# Mutational analysis of a minibinder against SecB

Target, the bacterial protein-export chaperone SecB: MSAEATESRSEPGIRLVAGPELTMLEVRKEDAVREFASDHQVEFKLNLGLNRLAPNVLGVELSVQITNLPGVTLAVAYRSVIEIDNPPVDPDALASALKQVGGRVAPSLMYPFIREALVSSLLRAQLPAFVPPIVNFANVFDLATLAVPEARQAGT

Starting binder, 78 residues: SKERDLKITVPLGPRVRRLTLDVRQGDDDLDITVTMILLLDPDEDEEDEEEEEEELEEFERAFKKLREKVKKKIKKQQ

Predicted starting complex, target first:
């Protein structure tokens, strides 16, 4: 055993412990629906949920619900569990690292599964597939962190 | 725990007509909801790669503008 091997394994690492796992898929279609108007507007509601399961473990859920699509219901959710190996000792640094990974990286890896599920569901229902939008989760997360200021209750 | 809901609505581009951001944060969780109003166009599958790159760049510019508006709004509230 060598100190170099021990030191090498002490570096922080990100590990996908579980998932991406399909946790919900809802597809409903009224009998007569075959097409949509080309200028029709739909509501694409995307939800990213981060839930801390342990000090160094984060649950990440990414879901999409499509509404205002006449005669059709579509909803998909995927879940992943991420662990930081050799986490920072500082609990604030650890919390920040988990949020960065869960808010910027994990959803970018999960979204292709959602896009595939949406397209394949439309095709199986014999409906025209539409292209789900490009989502830059780093931009979304940066906006979200601006909207929620850090708590200062203990430090004030 | 502290929870804050912020709703900001802006247009993003020709296909993504509107984006609304809702954020809720607790001690051990963060919930981000993005609602987009999309123009449905199932026959637009022949776009070339250059148009896709331009669309991505437009989204990036729109998000930058949105970020500045959010910063301004938060400063005004404080």
């Amino acid at each position: 055993m060598s100190a170099e091997a021990t030191e090498s394994r002490s570096e922080p690492g990100i590990r996908l412990v579980a998932g991406p796992e399909l946790t919900m898929l809802e597809v409903r279609k009224e009998d007569a629906v075959r097409e949509f108007a080309s200028d029709h507007q739909v509501e694409f509601k995307l939800n990213l949920g981060l839930n801390r399961l342990a000090p160094n473990v984060l649950g990440v859920e990414l879901s999409v619900q499509i509404t205002n699509l006449p005669g059709v219901t579509l909803a998909v959710a995927y879940r992943s569990v991420i662990e930081i190996d050799n986490p920072p000792v500082d609990p604030d640094a650890l919390a920040s690292a988990l949020k960065q990974v869960g808010g910027r990286v994990a959803p970018s890896l999960m979204y292709p599964f959602i896009r595939e599920a949406l397209v394949s569901s439309l095709l199986r229902a014999q409906l025209p597939a539409f292209v789900p939008p490009i989502v830059n989760f780093a931009n979304v997360f940066d906006l979200a962190t601006l909207a929620v200021p850090e708590a200062r209750q203990a430090g004030t | 725990s502290k929870e804050r809901d912020l709703k900001i609505t802006v247009p993003l581009g020709p296909r993504v007509r509107r984006l609304t951001l809702d954020v809720r944060q607790g001690d051990d969780d963060l919930d981000i909801t993005v609602t987009m109003i999309l123009l449905l166009d199932p026959d637009e599958d022949e776009e070339d790669e250059e148009e896709e790159e331009e669309e991505l760049e437009e989204f990036e510019r729109a998000f930058k503008k949105l970020r500045e508006k959010v910063k301004k709004k938060i400063k005004k509230q404080q």

The binder's third strand pairs with an exposed SecB strand, forming backbone hydrogen bonds between target residues His40 and Leu50. Its second strand and its helix lie against the target's helical segment around Val140, Leu143 and Leu146. All structures here are computer models, and every effect on binding is predicted by scoring their interfaces, not measured.

Mutations always refer to the binder. Each mutant is built on and compared with the running best, initially the starting design.

## 1. Ile37Asp + Leu39Glu

Predicted affinity decreases, and the starting design stands. On the pairing strand, Ile37 packs against SecB's Gln41 and Glu43, and Leu39 against its Asp39 and Gln41. Both replacements lose the Gln41 contact and put a carboxylate beside an acidic target residue, Asp37 near Glu43 and Glu39 near Asp39. Charge repulsion probably contributes to the loss.

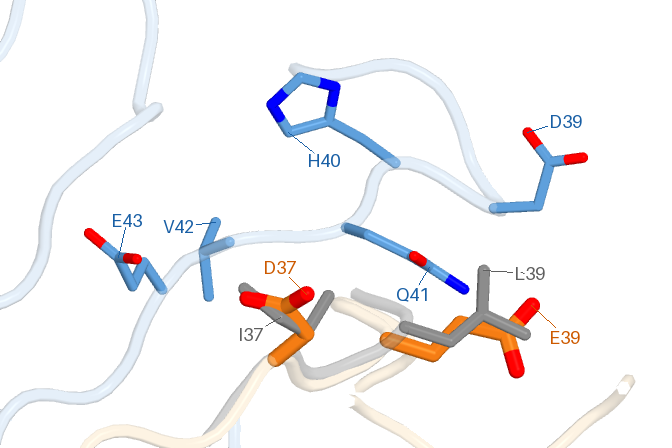
Ile37Asp + Leu39Glu beside SecB Asp39, Gln41 and Glu43, with old side chains gray, new ones orange and target residues blue. Here and below, any dashes link polar atoms that lie close in one sampled model; the text follows the consensus of the predictions, so the two can differ.

## 2. Val34Ile + Leu56Gln

This mutant leaves predicted affinity essentially unchanged and is not retained. Ile34 keeps the backbone bond to SecB's Leu46 and the packing on its Val140, and now packs on Leu46 too. In the binder helix, polar Gln56 all but loses leucine's contact with target Ile134. The effects may cancel, or both may be small.

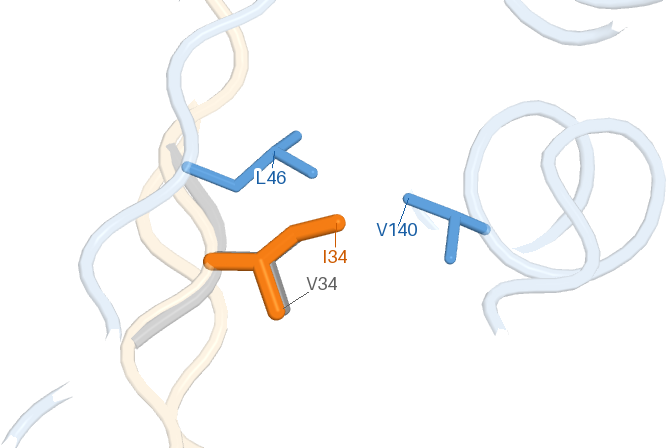
Val34Ile next to SecB Leu46 and Val140.

## 3. Leu21Phe + Asp41Arg

These mutations are expected to enhance affinity, and the mutant becomes the running best. On the second strand, Phe21 covers SecB's Leu143 and Ala144 as leucine does, but with a broader hydrophobic surface. Asp41 only grazes target Ser38, whereas Arg41 packs against target Ala129. Binder Leu30 and Ile32 also gain contact with SecB's Phe141. Better packing plausibly explains the gain, though neither mutation can be credited alone.

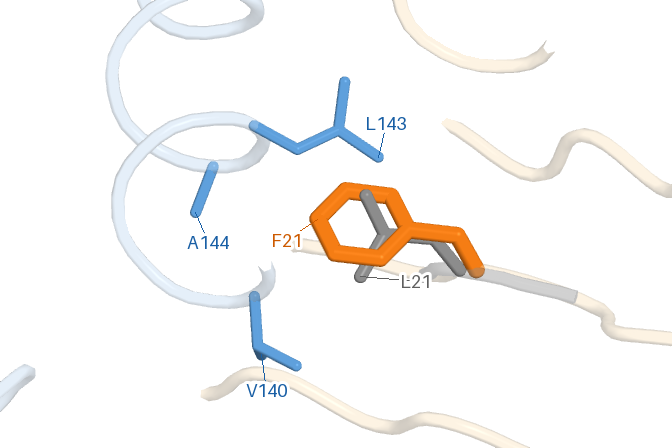
Leu21Phe against SecB Val140, Leu143 and Ala144.

## 4. Glu3Asp + Phe21Ala

Predicted affinity decreases, so mutant 3 remains the running best. Neither acid at loop position 3 makes lasting contact with the target. Ala21, however, scarcely reaches SecB's Leu143 and loses its Ala144, suggesting that this hydrophobic surface needs more than a methyl group to cover it.

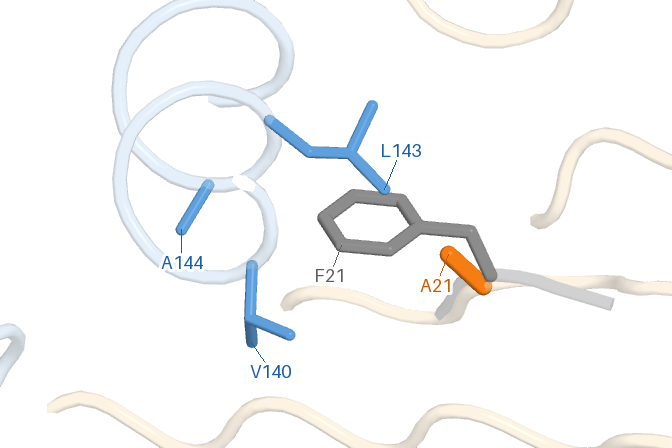
Phe21Ala opposite SecB Val140, Leu143 and Ala144.

## 5. Arg4Glu + Leu38Gln

A large decrease in affinity is predicted, and the mutant is discarded. Leu38, on the pairing strand, packs against SecB's Phe44, Phe130 and Pro133. Gln38 keeps its backbone bond but packs only on Phe44, and the binder shifts. Glu4 forms a salt bridge with target Arg152, where Arg4 has no persistent partner. That gain is probably outweighed by placing a polar amide in a nonpolar site.

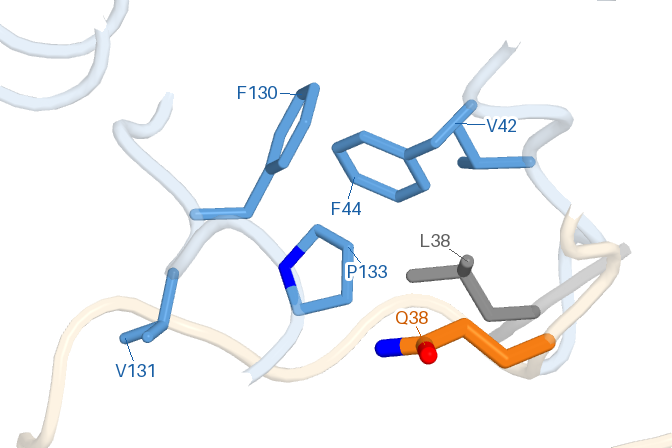
Leu38Gln among SecB Phe44, Phe130 and Pro133.

## 6. Leu66Glu + Arg67Met

This pair is expected to reduce affinity and is not kept. From the binder helix, Leu66 packs on SecB's Leu143, and Arg67 on its Leu143 and Leu146. Glu66 makes no stable contact, while Met67 lies against target Asp142 and Leu146. Both positions thus let go of Leu143, a likely source of the loss.

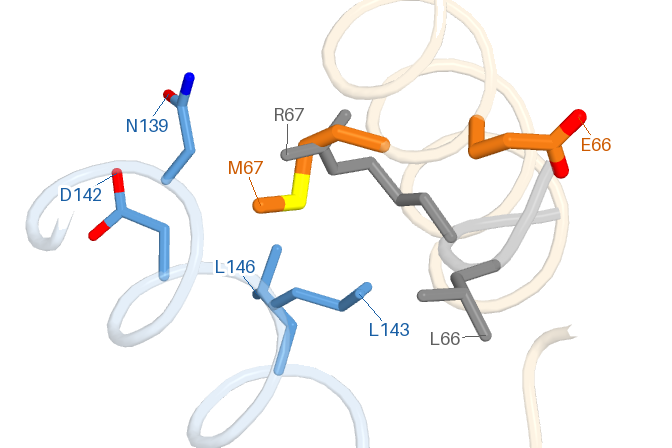
Leu66Glu + Arg67Met facing SecB Asp142, Leu143 and Leu146.

## 7. Glu3His + Val34Asn

Predicted affinity decreases sharply, and the model cannot place the binder reliably, so the mutant is dropped. Glu3 has no steady partner, but Val34 bonds to the backbone of SecB's Leu46 and packs on its Val140. Asparagine is polar and less suited to strands than valine, making it the likelier cause, although no dependable new contacts are available to confirm this.

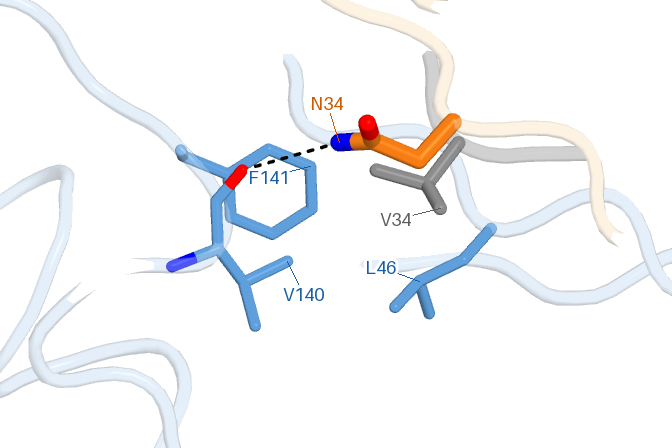
Val34Asn near SecB Leu46, Val140 and Phe141.

## 8. Met36Gln + Arg67Lys

The mutations are expected to reduce affinity greatly, again without a trustworthy pose, and mutant 3 stands. Met36 pairs with SecB's Phe44 and packs against that residue and Pro133, a greasy setting for glutamine's amide. Lys67 conserves the charge but may not reproduce arginine's packing on target Leu143 and Leu146. The two effects cannot be separated.

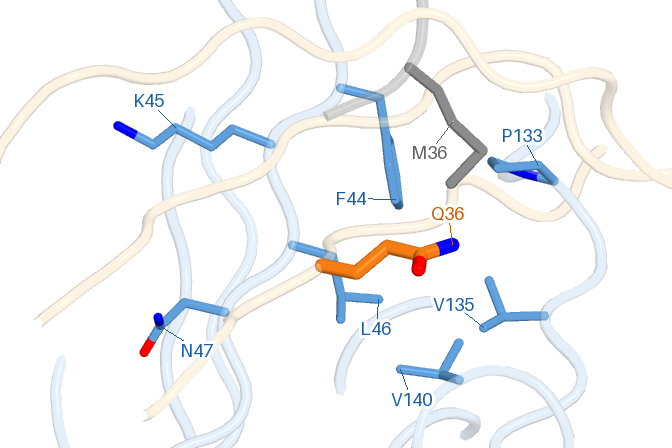
Met36Gln, overlaid on the earlier design's pose, near SecB Phe44, Pro133 and Val140.

## 9. Leu40Ile + Pro42Phe

Predicted affinity increases substantially, making this the new running best. Pro42, in the loop after the pairing strand, previously rests on SecB's Val131. Phe42 instead settles among target Phe36, His40, Val42, Leu69, Pro128 and Phe130. It also takes over Leu40's backbone pairing with His40, aided perhaps by the amide hydrogen that proline lacks.

The strand slides by two residues. Ile40 now pairs with SecB's Val42 and packs on its Phe44, Phe130 and Pro133, while Leu40's former contact with Phe36 passes to Phe42. At the far end, binder Asp28 and Leu30 give up their backbone pairing, Asp28 forming a salt bridge with target Arg52 and Leu30 packing on target Arg52 and Ala95. Filling the aromatic pocket is an attractive explanation, but the gain belongs to both mutations and the new register together.

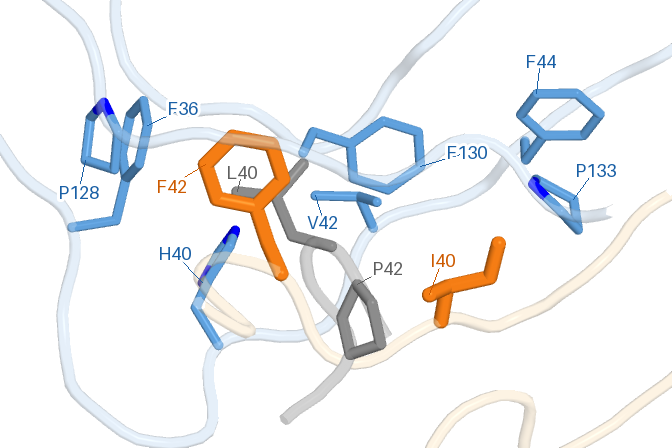
Leu40Ile + Pro42Phe, with the old binder overlaid on the new pose, among SecB Phe36, Val42, Phe44 and Phe130.

## 10. Asp43Glu + Glu60Leu

Affinity is predicted to decrease markedly, and mutant 9 stays the running best. Loop residue Asp43 only brushes SecB's Ala129, and Glu43 has no steady contact. In the helix, Leu60 forfeits the glutamate's hydrogen bond to target Asn139 and gains no packing. That bond may matter, though the contacts hardly account for so large an effect.

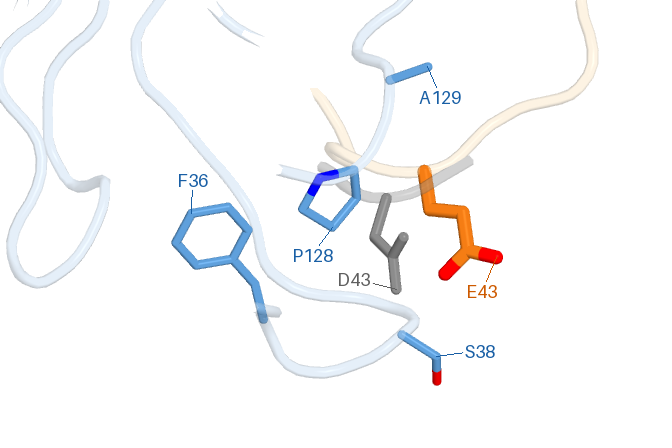
Asp43Glu near SecB Ser38, Pro128 and Ala129.

## 11. Val34Ile + Thr35Asn

The pair is expected to reduce affinity and is set aside. In the new register, Val34 pairs with SecB's Leu48. Ile34 keeps that bond and adds packing on target Leu48, Val140, Phe141 and Ala144. Asn35 largely loses threonine's packing on target Lys45 and Asn47, along with its hydrogen bond to Asn47. Either that loss or crowding by isoleucine could be responsible.

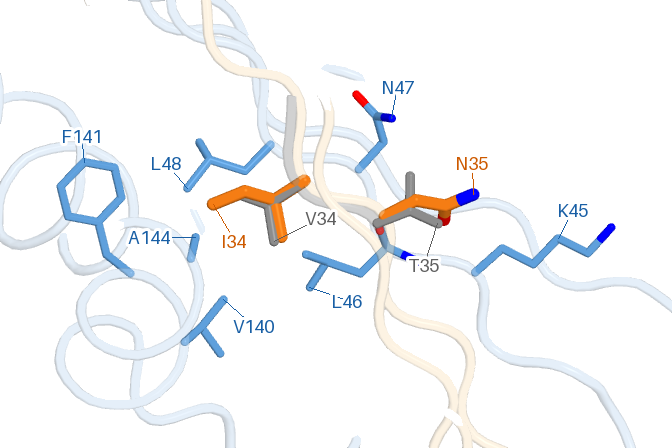
Val34Ile + Thr35Asn beside SecB Lys45, Asn47, Leu48 and Phe141.

## 12. Pro11Glu + Val34Ile

Predicted affinity decreases, leaving the running best in place. Position 11, on the first strand, has no lasting target contact as either residue. Ile34 makes the same added contacts as in mutant 11, while binder Glu52 loses SecB's Ile134. Suspicion falls on the isoleucine, although replacing proline could affect the binder's own fold.

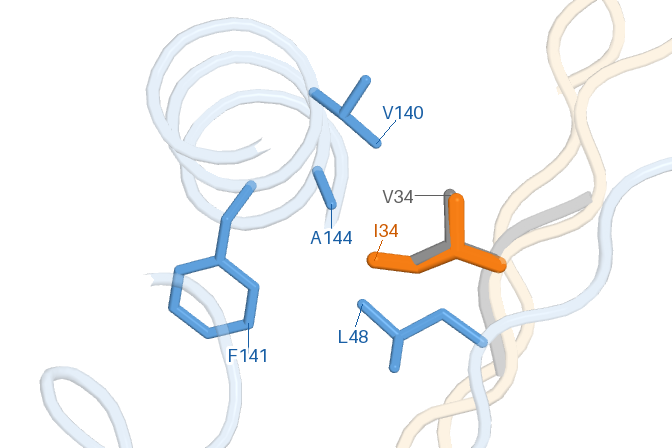
Val34Ile among SecB Leu48, Val140, Phe141 and Ala144.

## 13. Val34Ile + Ile37Leu

Affinity is again predicted to decrease, and neither mutation is kept. Ile34 packs as before, and Leu37 retains contact with SecB's Lys45 but loses its Glu43. Ile34 has now accompanied a decrease with three different partners, which suggests that valine fits this register better despite touching less of the target.

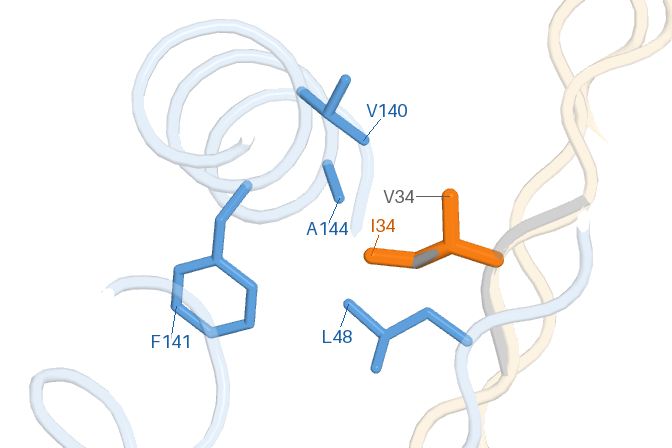
Val34Ile against SecB Leu48, Val140, Phe141 and Ala144.

## 14. Arg15Ile + Ile32Met

This mutant is expected to reduce affinity severely and is discarded. Loop residue Arg15 donates a hydrogen bond to the backbone of SecB's Val131, which isoleucine's side chain cannot do. Met32 preserves the pairing with target Leu50 and the contact with Phe141, adding packing on Leu50 and Val148. The lost hydrogen bond is the more visible defect, but flexible methionine may also support the strand less well.

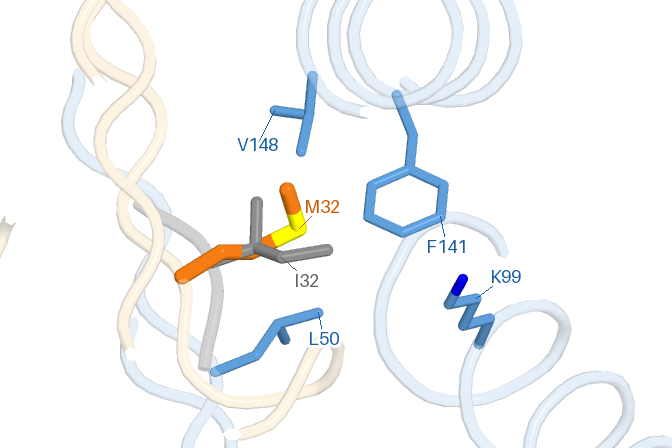
Ile32Met near SecB Leu50, Phe141 and Val148.

## 15. Thr35Asn + Met36Leu

Predicted affinity holds about level, and the running best is unchanged. Asn35 loses threonine's packing but here keeps the hydrogen bond to SecB's Asn47. Leu36 remains paired with target Leu46 and packs against it in place of Val135 and Val140. Position 36 apparently tolerates another hydrophobic residue, and Asn35 need not be costly.

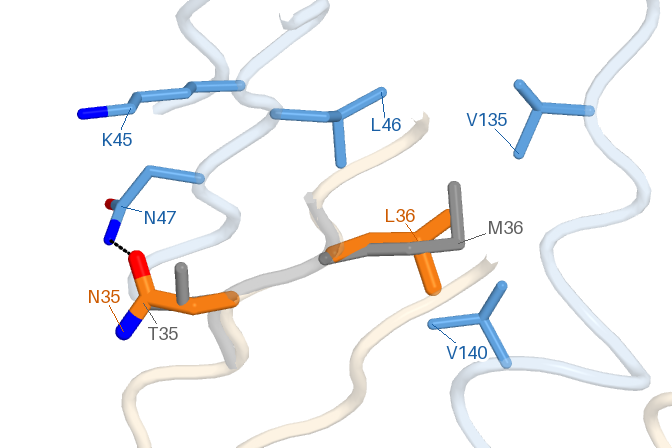
Thr35Asn + Met36Leu alongside SecB Leu46, Asn47, Val135 and Val140.

## 16. Phe42Met + Arg67Leu

Predicted affinity decreases steeply, and the mutant is dropped. Met42 keeps the backbone bond and much of the pocket, but no longer reaches SecB's Leu69 or Pro128. Leu67 still packs on target Leu143 and adds Asp142, whose charge it cannot complement. The binder's Asp28 also loses its salt bridge. An underfilled pocket is a plausible cause, though the loss of arginine may contribute.

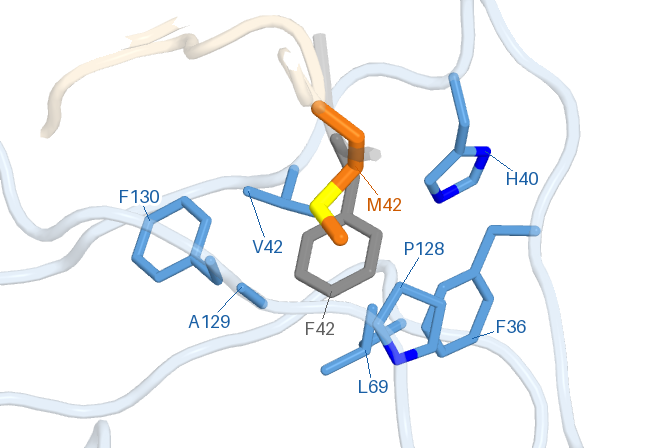
Phe42Met among SecB Phe36, Leu69, Pro128 and Phe130.

## 17. Arg15Tyr + Arg41Leu

These mutations are expected to reduce affinity considerably and are not retained. Tyr15 loses the hydrogen bond to SecB's Val131 and only grazes its Pro133. Leu41 packs on target Asp39, which Arg41 touches lightly. The binder shifts, with Asp28 and Leu30 returning to their earlier backbone partners. As in mutant 14, losing Arg15 accompanies a large decrease, though removing a positive charge near Asp39 may matter too.

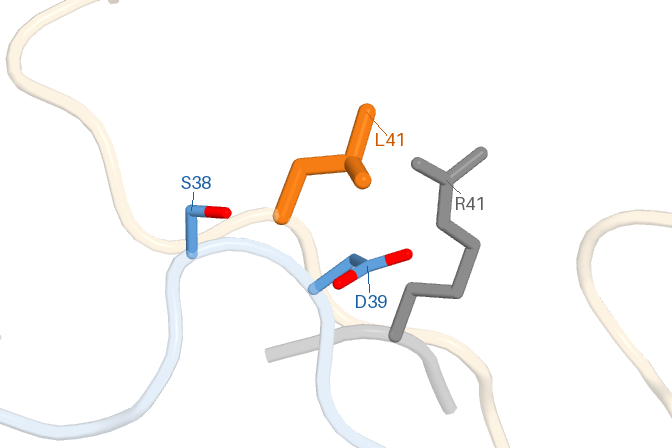
Arg41Leu, with the old binder overlaid on the new pose, beside SecB Ser38 and Asp39.

## The resulting design

Mutant 9 is the best overall, carrying Leu21Phe + Leu40Ile + Asp41Arg + Pro42Phe. Its interface is modelled with confidence, and its predicted affinity is far above that of the starting design.

Final sequence: SKERDLKITVPLGPRVRRLTFDVRQGDDDLDITVTMILLIRFDEDEEDEEEEEEELEEFERAFKKLREKVKKKIKKQQ

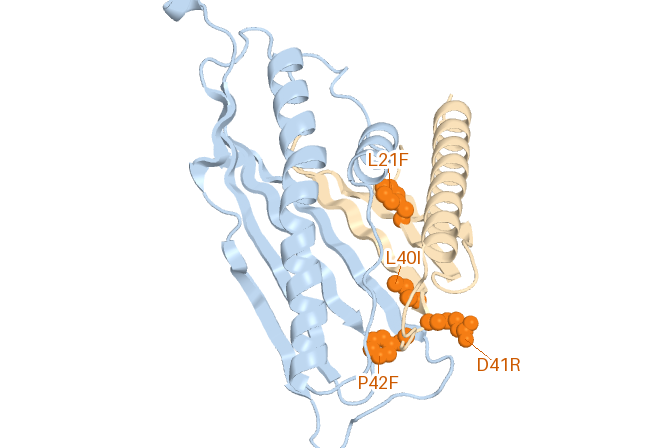
The final complex, with SecB pale blue, the binder pale orange and side chains that differ from the start as orange spheres.

## What SecB asks of a binder

The predictions favor a strand paired along SecB's His40 to Leu50, with hydrophobic side chains at binder positions 32, 34, 36, 38 and 40. It ends best with phenylalanine at 42, in the pocket around target Phe36, Leu69 and Phe130. Valine is preferred at 34 in this register, while 36 accepts methionine or leucine.

Over the target's Val140 to Leu146, the models favor a large hydrophobic residue at binder position 21, supported by Phe63, Leu66 and Val70 from the helix. They also favor keeping binder Arg15 for SecB's Val131 backbone, Glu60 for its Asn139, and Arg67 against its Leu143.

Changes to avoid are polar amides at binder positions 34, 36 and 38, acids facing SecB's Asp39 and Glu43, and small or acidic replacements for the hydrophobic residues covering its Leu143. Because every mutant carries two mutations, these preferences remain inferences for any single position.